The target was FAD synthase from a flowering plant (Mesangiospermae): MEIDKAIRESDDRRLKTKYNNAINVIQRTLALYSIEEVAFSFNGGKDSTVLLHLLRAGYFLHKGEQSCSNGSLTFPIRTIYFESNSAFPEINSFTYDTASKYVLQLDIIRSDFKSGLEALLNAKPIRAIFLGVRIGDPTAVGQEQFSPSSPGWPPFMRVNPILDWSYRLLINNKLFGFIGF

The starting antibody Fv, with its heavy (HC) and light (LC) chains each numbered sequentially, was: VH: DVQLQESGPSLVKPSQTLSLTCSVTGDSSSGDSESWIRKFPGNRLEYMGYVDHFGILYYNPSLKSRISITRDTSKNQYYLDLNSVTTEDTATYYCANLDDDYWGQGTLVTVSA VL: DIVLTQSPATLSVTPGNSVSLSCRASQSSEDHLHWYQQKSHESPRLLIKYEDFLESGIPSRFSGSGSGTDFTLSINSVETEDFGMYFCQQNTKDGITFGGGTKLEIK

Folding the sequences together gives this model.
Amino acid sequence: MEIDKAIRESDDRRLKTKYNNAINVIQRTLALYSIEEVAFSFNGGKDSTVLLHLLRAGYFLHKGEQSCSNGSLTFPIRTIYFESNSAFPEINSFTYDTASKYVLQLDIIRSDFKSGLEALLNAKPIRAIFLGVRIGDPTAVGQEQFSPSSPGWPPFMRVNPILDWSYRLLINNKLFGFIGF
Amino acid sequence: DVQLQESGPSLVKPSQTLSLTCSVTGDSSSGDSESWIRKFPGNRLEYMGYVDHFGILYYNPSLKSRISITRDTSKNQYYLDLNSVTTEDTATYYCANLDDDYWGQGTLVTVSA
Amino acid sequence: DIVLTQSPATLSVTPGNSVSLSCRASQSSEDHLHWYQQKSHESPRLLIKYEDFLESGIPSRFSGSGSGTDFTLSINSVETEDFGMYFCQQNTKDGITFGGGTKLEIK
């Protein structure tokens, strides 16, 4: 909610447009999939942290349109963390602190990522995963805002709300101040 | 800190497959996504391809019919296969994480009869 | 197809002088243009990301400028450790490419 207010009060027209488009993608996903069917891939990096705050705003607006408790998410954001055995300890600590601070429902995959994701998708009804992918990342080549999972991988829809965000927009002082810098 | 190390043959015959391994050790902030880049004699760089932890692949269109990039996350290893090599494929091959600017030391591969 | 054209191919300079290296893109890619340095027998190193953001640990004598399709790497008061190859690199939704490079050498 605070990030939504800060952006609506900004003089930066490009930021407002990009924000509104990202929220629209999130709300559309929540209209197409139930809360139990969506997940968020968090890696502790800048892009996924910005996306986390956009998701918090989008989830709040979605629930505010349909119910109930003021300022509170009824359902925690289901979050997937691929924990590499080579990750910095401080990245893991940041992830766990962030999950605690924002009440994320964290599912951790530590082993082979593909088989770990298969096991998770077999156990949970996840059909769509929010990703912090942007044009200019190698992984963004050929992707759209909604893209199916890769051949040979478990089936799910990749959802890329910040696909068209620039690096300069990502580090905007108002946004950056909210995500902890 | 992350360390990347390329390994494989330094000499490959024409028409064979060039196979290289990138081993990743140390701590990383970006979740073990790696690129392959090569430097030709004459100092030209060519981006070859990428694989991430969701299995998203990118291959340079000029290599698309010959290249395969795979990974084994349990070993923190990435693999490059380049089929049907010619002398034009002689280059220094790097694995890299471009997001965090970590590069291996490079391995020179010579394609010669 | 994305083509990055760097000029000049070779630039000779006396240490202490300033230089500018040019990179021209065949099409625009928002702000996804980066600059790398590669010294002899070393791996490439990122200098400037996203057109004009100086990478951590890079001396402030390096700077980037430009937008759209025309980009410049500037080095104020070149030092002897600056000699080597310089590459621009661009990411687009259609692909990832390096420029042909500029060799910076002692005059």

All structures and binding outcomes here were computed, with no experimental measurements behind them.

The first variant changed G to I at HC position 55, in CDR-H2, where glycine grazed the target's S150 and W153. It was predicted to match the starting design in binding. Isoleucine rested against W153, but HC F54 lost target F156, perhaps cancelling any gain. The start remained the working design.

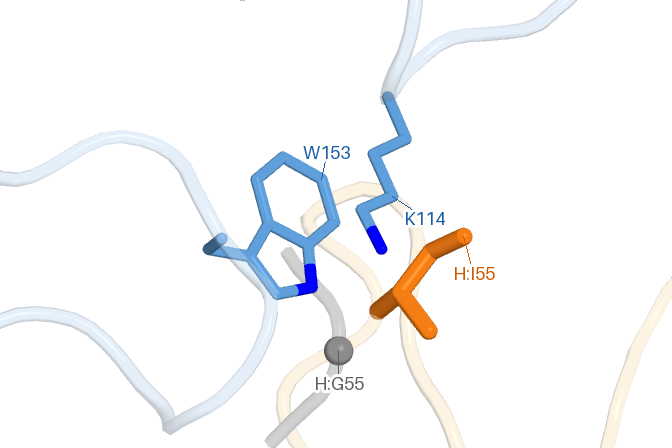
HC G to I at position 55 beside target K114 and W153, with the old side chain gray, the new orange and target residues blue. These views use one predicted model apiece and draw its polar contacts as dashes; the text follows the consensus of the predictions, so the two can differ.

Next came D to L at HC position 27 and H to A at LC position 32. The aspartate had touched target F88, while the histidine met G136 and hydrogen-bonded to the I135 backbone. When these changes were modeled, the complex was stabilized, and both were kept. Leucine spread across target S86, A87 and F88, and alanine only brushed G136. Added nonpolar contact or reduced crowding could have helped, but the effects could not be separated.

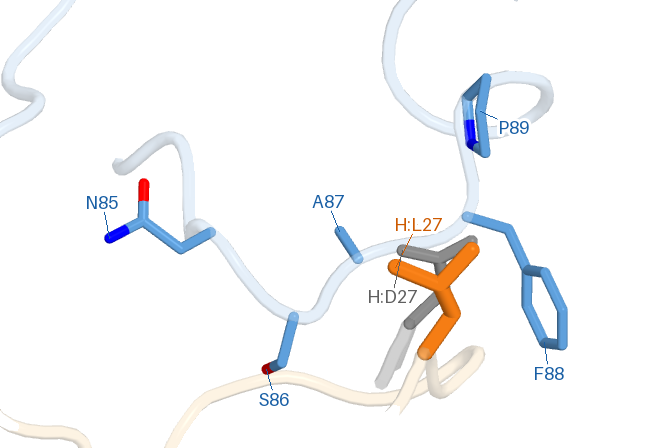
HC D to L at position 27 beside target S86, A87 and F88.

D to I at HC position 52, which lay against target T139, was paired with E to P at LC position 51, which skimmed R168. This variant was a far weaker predicted binder than the working design. Isoleucine still met T139, proline made no lasting contact, and CDR-H1 lost contacts with target S86 and F88. Either substitution may have distorted its loop.

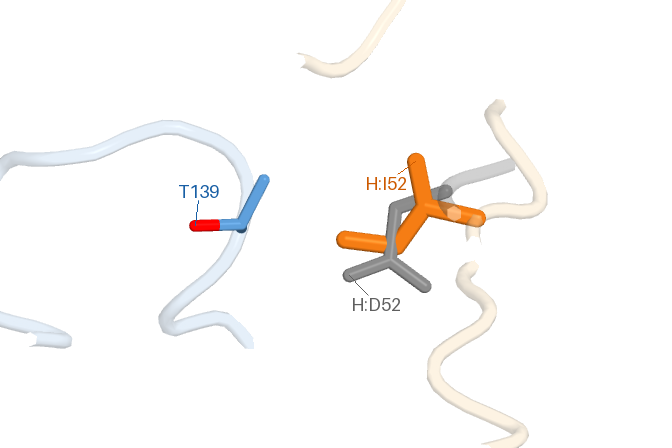
HC D to I at position 52 beside target T139.

Another variant changed S to T at HC position 28 and D to N at HC position 52. Serine had formed backbone hydrogen bonds with target S86 and F88, and aspartate had touched T139. The binder carrying both was predicted to match the working design. Threonine kept the S86 bond, while asparagine lost steady contact, suggesting that the aspartate's charge was dispensable at this stage.

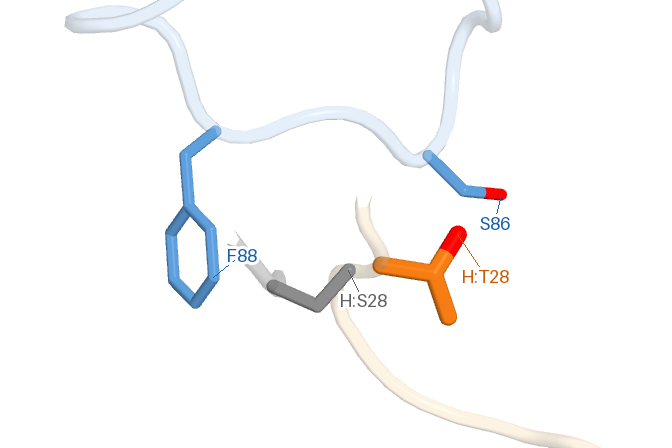
HC S to T at position 28 beside target S86 and F88.

In CDR-L2, E to S at LC position 51 accompanied D to G at LC position 52. The glutamate had grazed target R168, and the aspartate had formed a salt bridge with it. In the model, the complex was destabilized. Both replacements barely reached R168. Removing both acids beside an arginine may have been costly, or glycine may have loosened the loop.

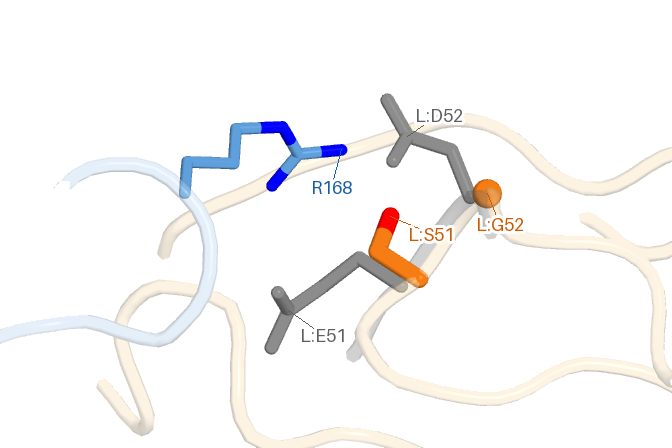
LC E to S at position 51 and D to G at position 52 beside target R168.

I to F at HC position 56 replaced a side chain that leaned on target R158. The variant was a stronger predicted binder and became the working design. Phenylalanine reached target G142 and Q143 as well as R158, and its backbone hydrogen-bonded to S150. Nearby, HC Y50 traded P138 for A140 and a bond to the T139 backbone. The broad ring probably covered this surface better than a branched side chain could.

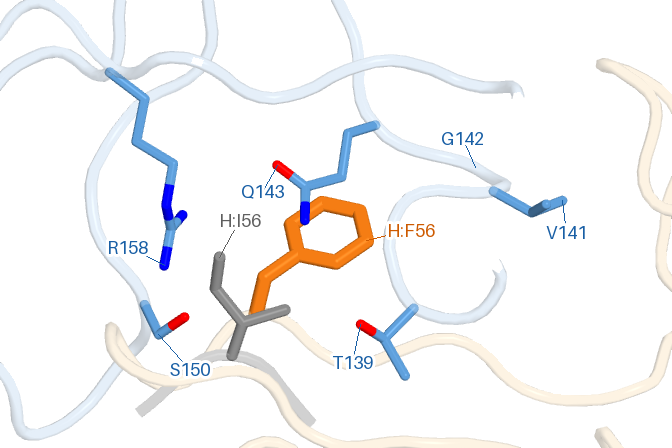
HC I to F at position 56 among target G142, Q143, S150 and R158.

Y to F at HC position 58, which touched target V141, came with E to D at LC position 30, which had no steady partner. This binder was computed to perform about as well as the working design. Phenylalanine still met V141 and aspartate remained free, so the tyrosine hydroxyl apparently added little.

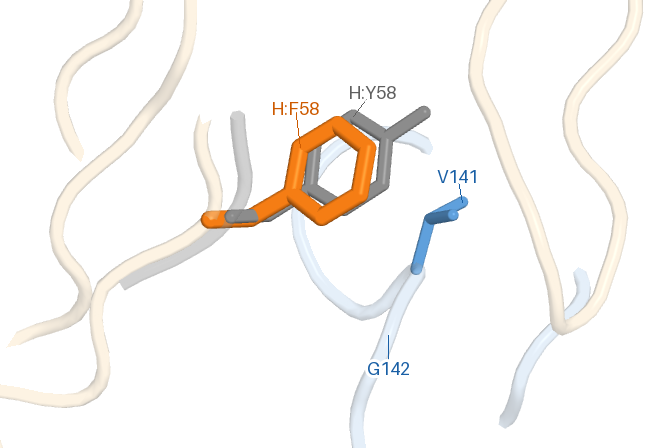
HC Y to F at position 58 beside target V141 and G142.

The next changes were Y to F at LC position 50 and D to V at LC position 52. Tyrosine had contacted target G136 and Y167 and hydrogen-bonded to D137 and, through its backbone, R168. Aspartate had paired with R168. When both were modeled, the complex was essentially unaffected. The ring contacts survived, but the hydrogen bonds and salt bridge went. That bridge thus seemed expendable, pointing to glycine or the combined loss of acids as the earlier problem in this loop.

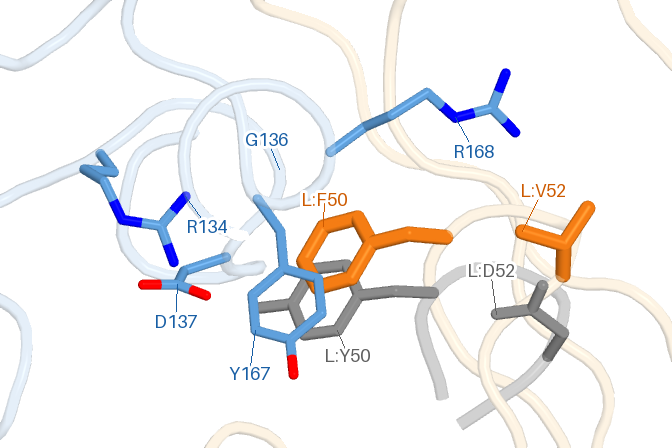
LC Y to F at position 50 and D to V at position 52 near target D137, Y167 and R168.

S to Y at HC position 29 enlarged a residue lying against target F88. Predicted binding was little different from that of the working design. Tyrosine instead reached target I91 and G45, hydrogen-bonding to the latter's backbone. These new contacts brought no evident advantage.

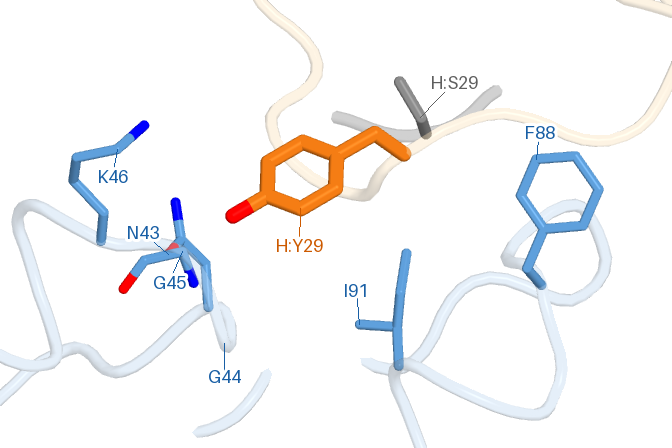
HC S to Y at position 29 near target G45, F88 and I91.

L to D at HC position 27 restored the original residue where leucine now touched target S86. The binder carrying it was predicted to match the working design, which kept leucine. Aspartate met F88 instead. This hinted that alanine at LC position 32 had driven the earlier gain, although the background had since changed.

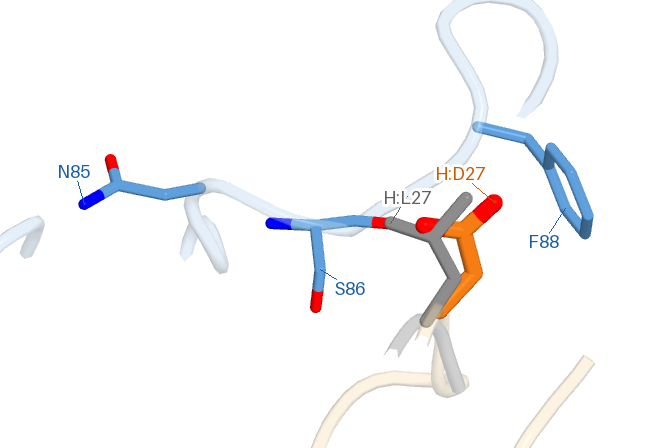
HC L to D at position 27 beside target S86 and F88.

L to F at HC position 27, beside target S86, was then combined with Y to S at LC position 50, which had engaged G136, D137, Y167 and R168. The modeled complex was about as stable as before. Phenylalanine stretched along target S86 to P89, while serine retained only Y167 and the backbone bond to R168. Either the effects offset each other or neither position was demanding.

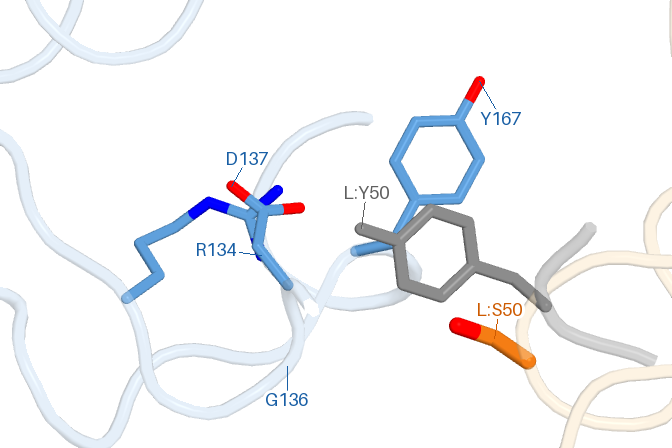
LC Y to S at position 50 near target G136, D137 and Y167.

A further variant changed L to D at HC position 27, H to M at HC position 53 and F to W at HC position 54. Leucine had touched target S86, and histidine F82 and F113. Phenylalanine had occupied a largely hydrophobic pocket formed by target S41, F82, L117, I129, L131 and F156. The variant was a stronger predicted binder, and all three changes were carried forward.

Aspartate and methionine kept their predecessors' partners. Tryptophan stayed in the pocket, exchanging F82 for F113 and adding a backbone hydrogen bond to target R158. Since the reversion at position 27 had been neutral alone, the gain probably came from a better nonpolar fit at position 53, 54 or both.

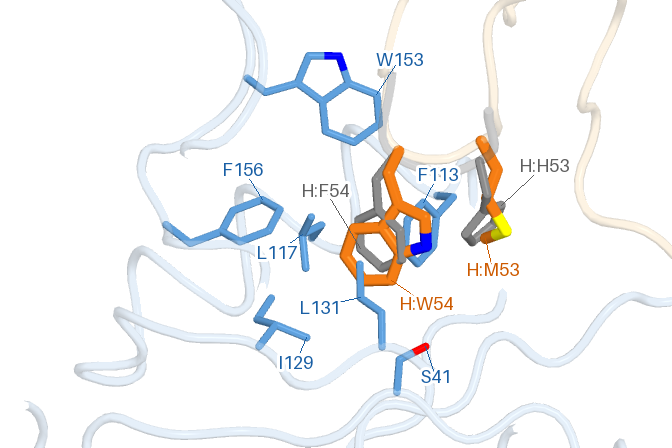
HC H to M at position 53 and F to W at position 54 among target F113, L117, I129, L131 and F156.

Next were S to T at HC position 33, Y to P at HC position 50 and Y to Q at LC position 50. Serine had grazed target T139, the HC tyrosine had hydrogen-bonded to the T139 and V141 backbones, and the LC tyrosine had engaged G136, D137, Y167 and R168. This binder was predicted to underperform the working design. Threonine met P138, glutamine kept Y167 and R168, and proline touched P138 and T139 without hydrogen bonding. Because LC position 50 had tolerated other replacements, proline was the likeliest cause, though it was not isolated.

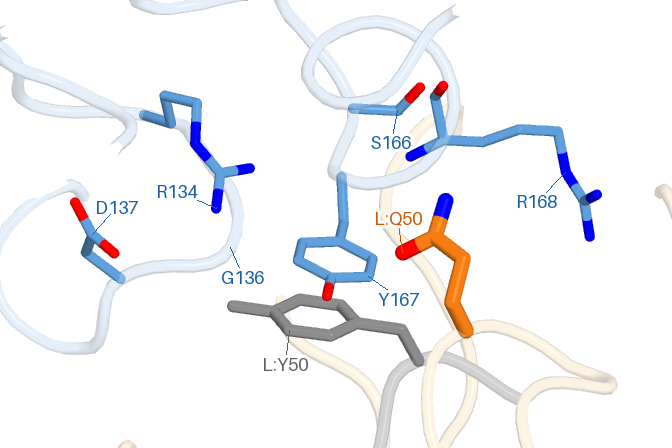
LC Y to Q at position 50 near target D137, Y167 and R168.

E to D at LC position 30 was paired with N to T at LC position 91. Glutamate by now formed a salt bridge with target R14, and asparagine hydrogen-bonded to the I135 and G136 backbones. Modeling left the complex largely unaffected. The shorter acid preserved the bridge, while threonine simply rested on G136, suggesting that asparagine's bonds were not essential.

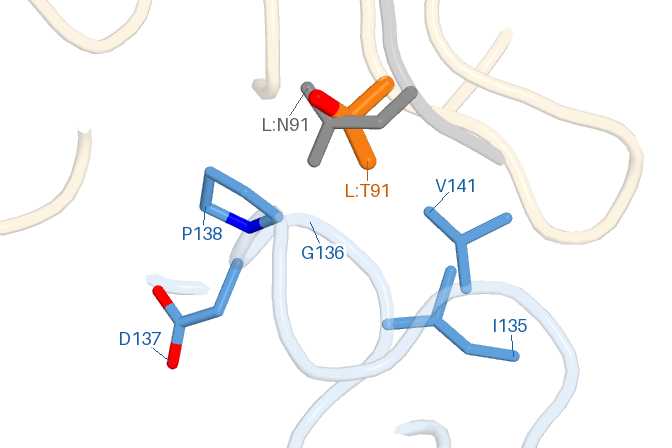
LC N to T at position 91 near target I135 and G136.

Another LC variant changed D to P at position 31, T to S at position 92 and G to N at position 95. Aspartate had contacted target S166, threonine had brushed I135 and V141, and glycine had brushed V141. Its predicted binding was much like the working design's. Proline met I135 and the others stayed peripheral, which may explain the tolerance.

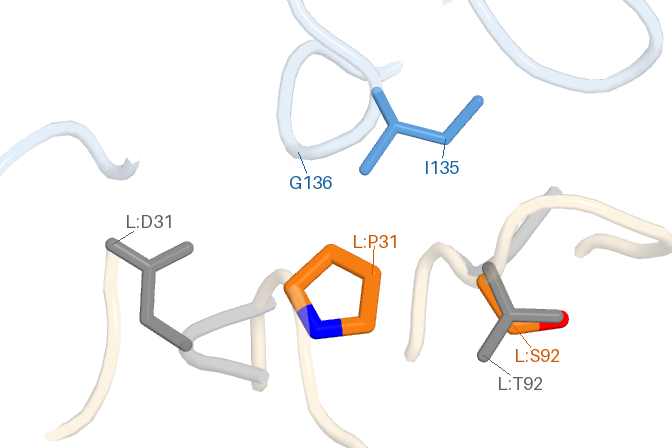
LC D to P at position 31 and T to S at position 92 near target I135 and G136, with the old binder overlaid on the new pose.

D to L at HC position 27 was combined with G to I at HC position 55 and G to L at LC position 95. Aspartate had touched target S86, the HC glycine's backbone had hydrogen-bonded to S150, and the LC glycine had skimmed V141. The resulting binder was predicted to fall far short of the working design. HC L27 met S86 and F88, and LC L95 stayed marginal. HC I55 touched W153 but lacked the S150 bond, and HC D52 lost a hydrogen bond to Q143. Isoleucine, tolerated initially, may no longer have fitted between HC W54 and F56, although the other changes could not be excluded.

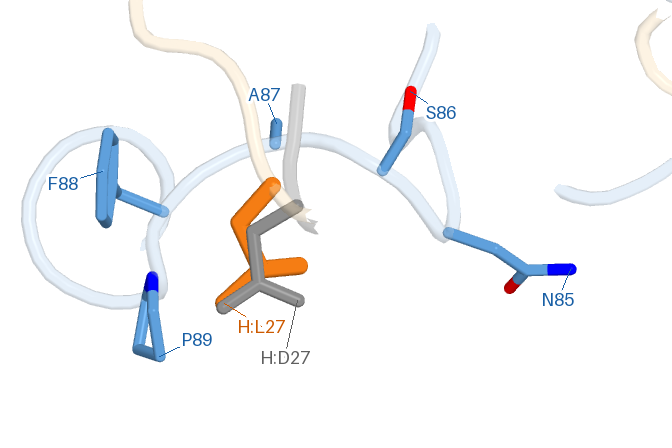
HC D to L at position 27 near target S86 and F88, with the old binder overlaid on the new pose.

The best design overall carried HC M53, W54 and F56 and LC A32, with HC D27 restored. It was predicted to bind far better than the start, with a confidently modeled interface. Its sequence was: VH: DVQLQESGPSLVKPSQTLSLTCSVTGDSSSGDSESWIRKFPGNRLEYMGYVDMWGFLYYNPSLKSRISITRDTSKNQYYLDLNSVTTEDTATYYCANLDDDYWGQGTLVTVSA VL: DIVLTQSPATLSVTPGNSVSLSCRASQSSEDALHWYQQKSHESPRLLIKYEDFLESGIPSRFSGSGSGTDFTLSINSVETEDFGMYFCQQNTKDGITFGGGTKLEIK

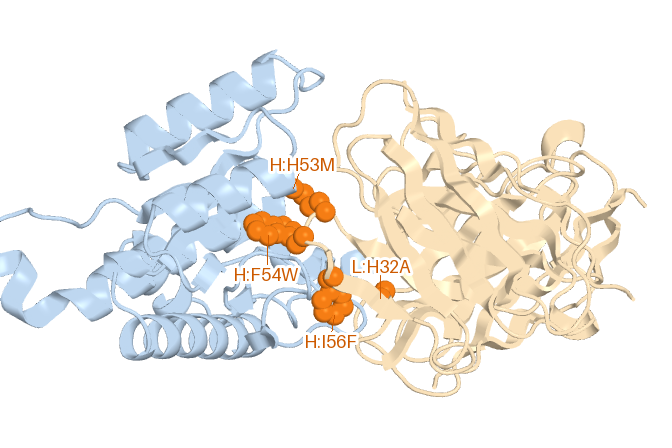
The final complex, with the target pale blue, the binder pale orange and side chains differing from the start as orange spheres.

The predictions favored an interface centered on CDR-H2. They placed a large aromatic at HC position 54 in the target pocket around L117, I129, L131 and F156, and a nonpolar side chain at position 53 against F82 and F113. The clearest single preference was for phenylalanine at HC position 56, across target G142, Q143 and R158. They also favored keeping HC Y50 against the T139 and V141 backbones, some acidic character in CDR-L2 near R168, and possibly a small residue at LC position 32. HC position 27 and LC position 50 appeared permissive.

The changes to avoid, all implicated only in combinations, were proline at HC position 50 or LC position 51, isoleucine at HC position 52, loss of both CDR-L2 acids, and bulk at HC position 55 or LC position 95 once CDR-H2 carried its larger rings.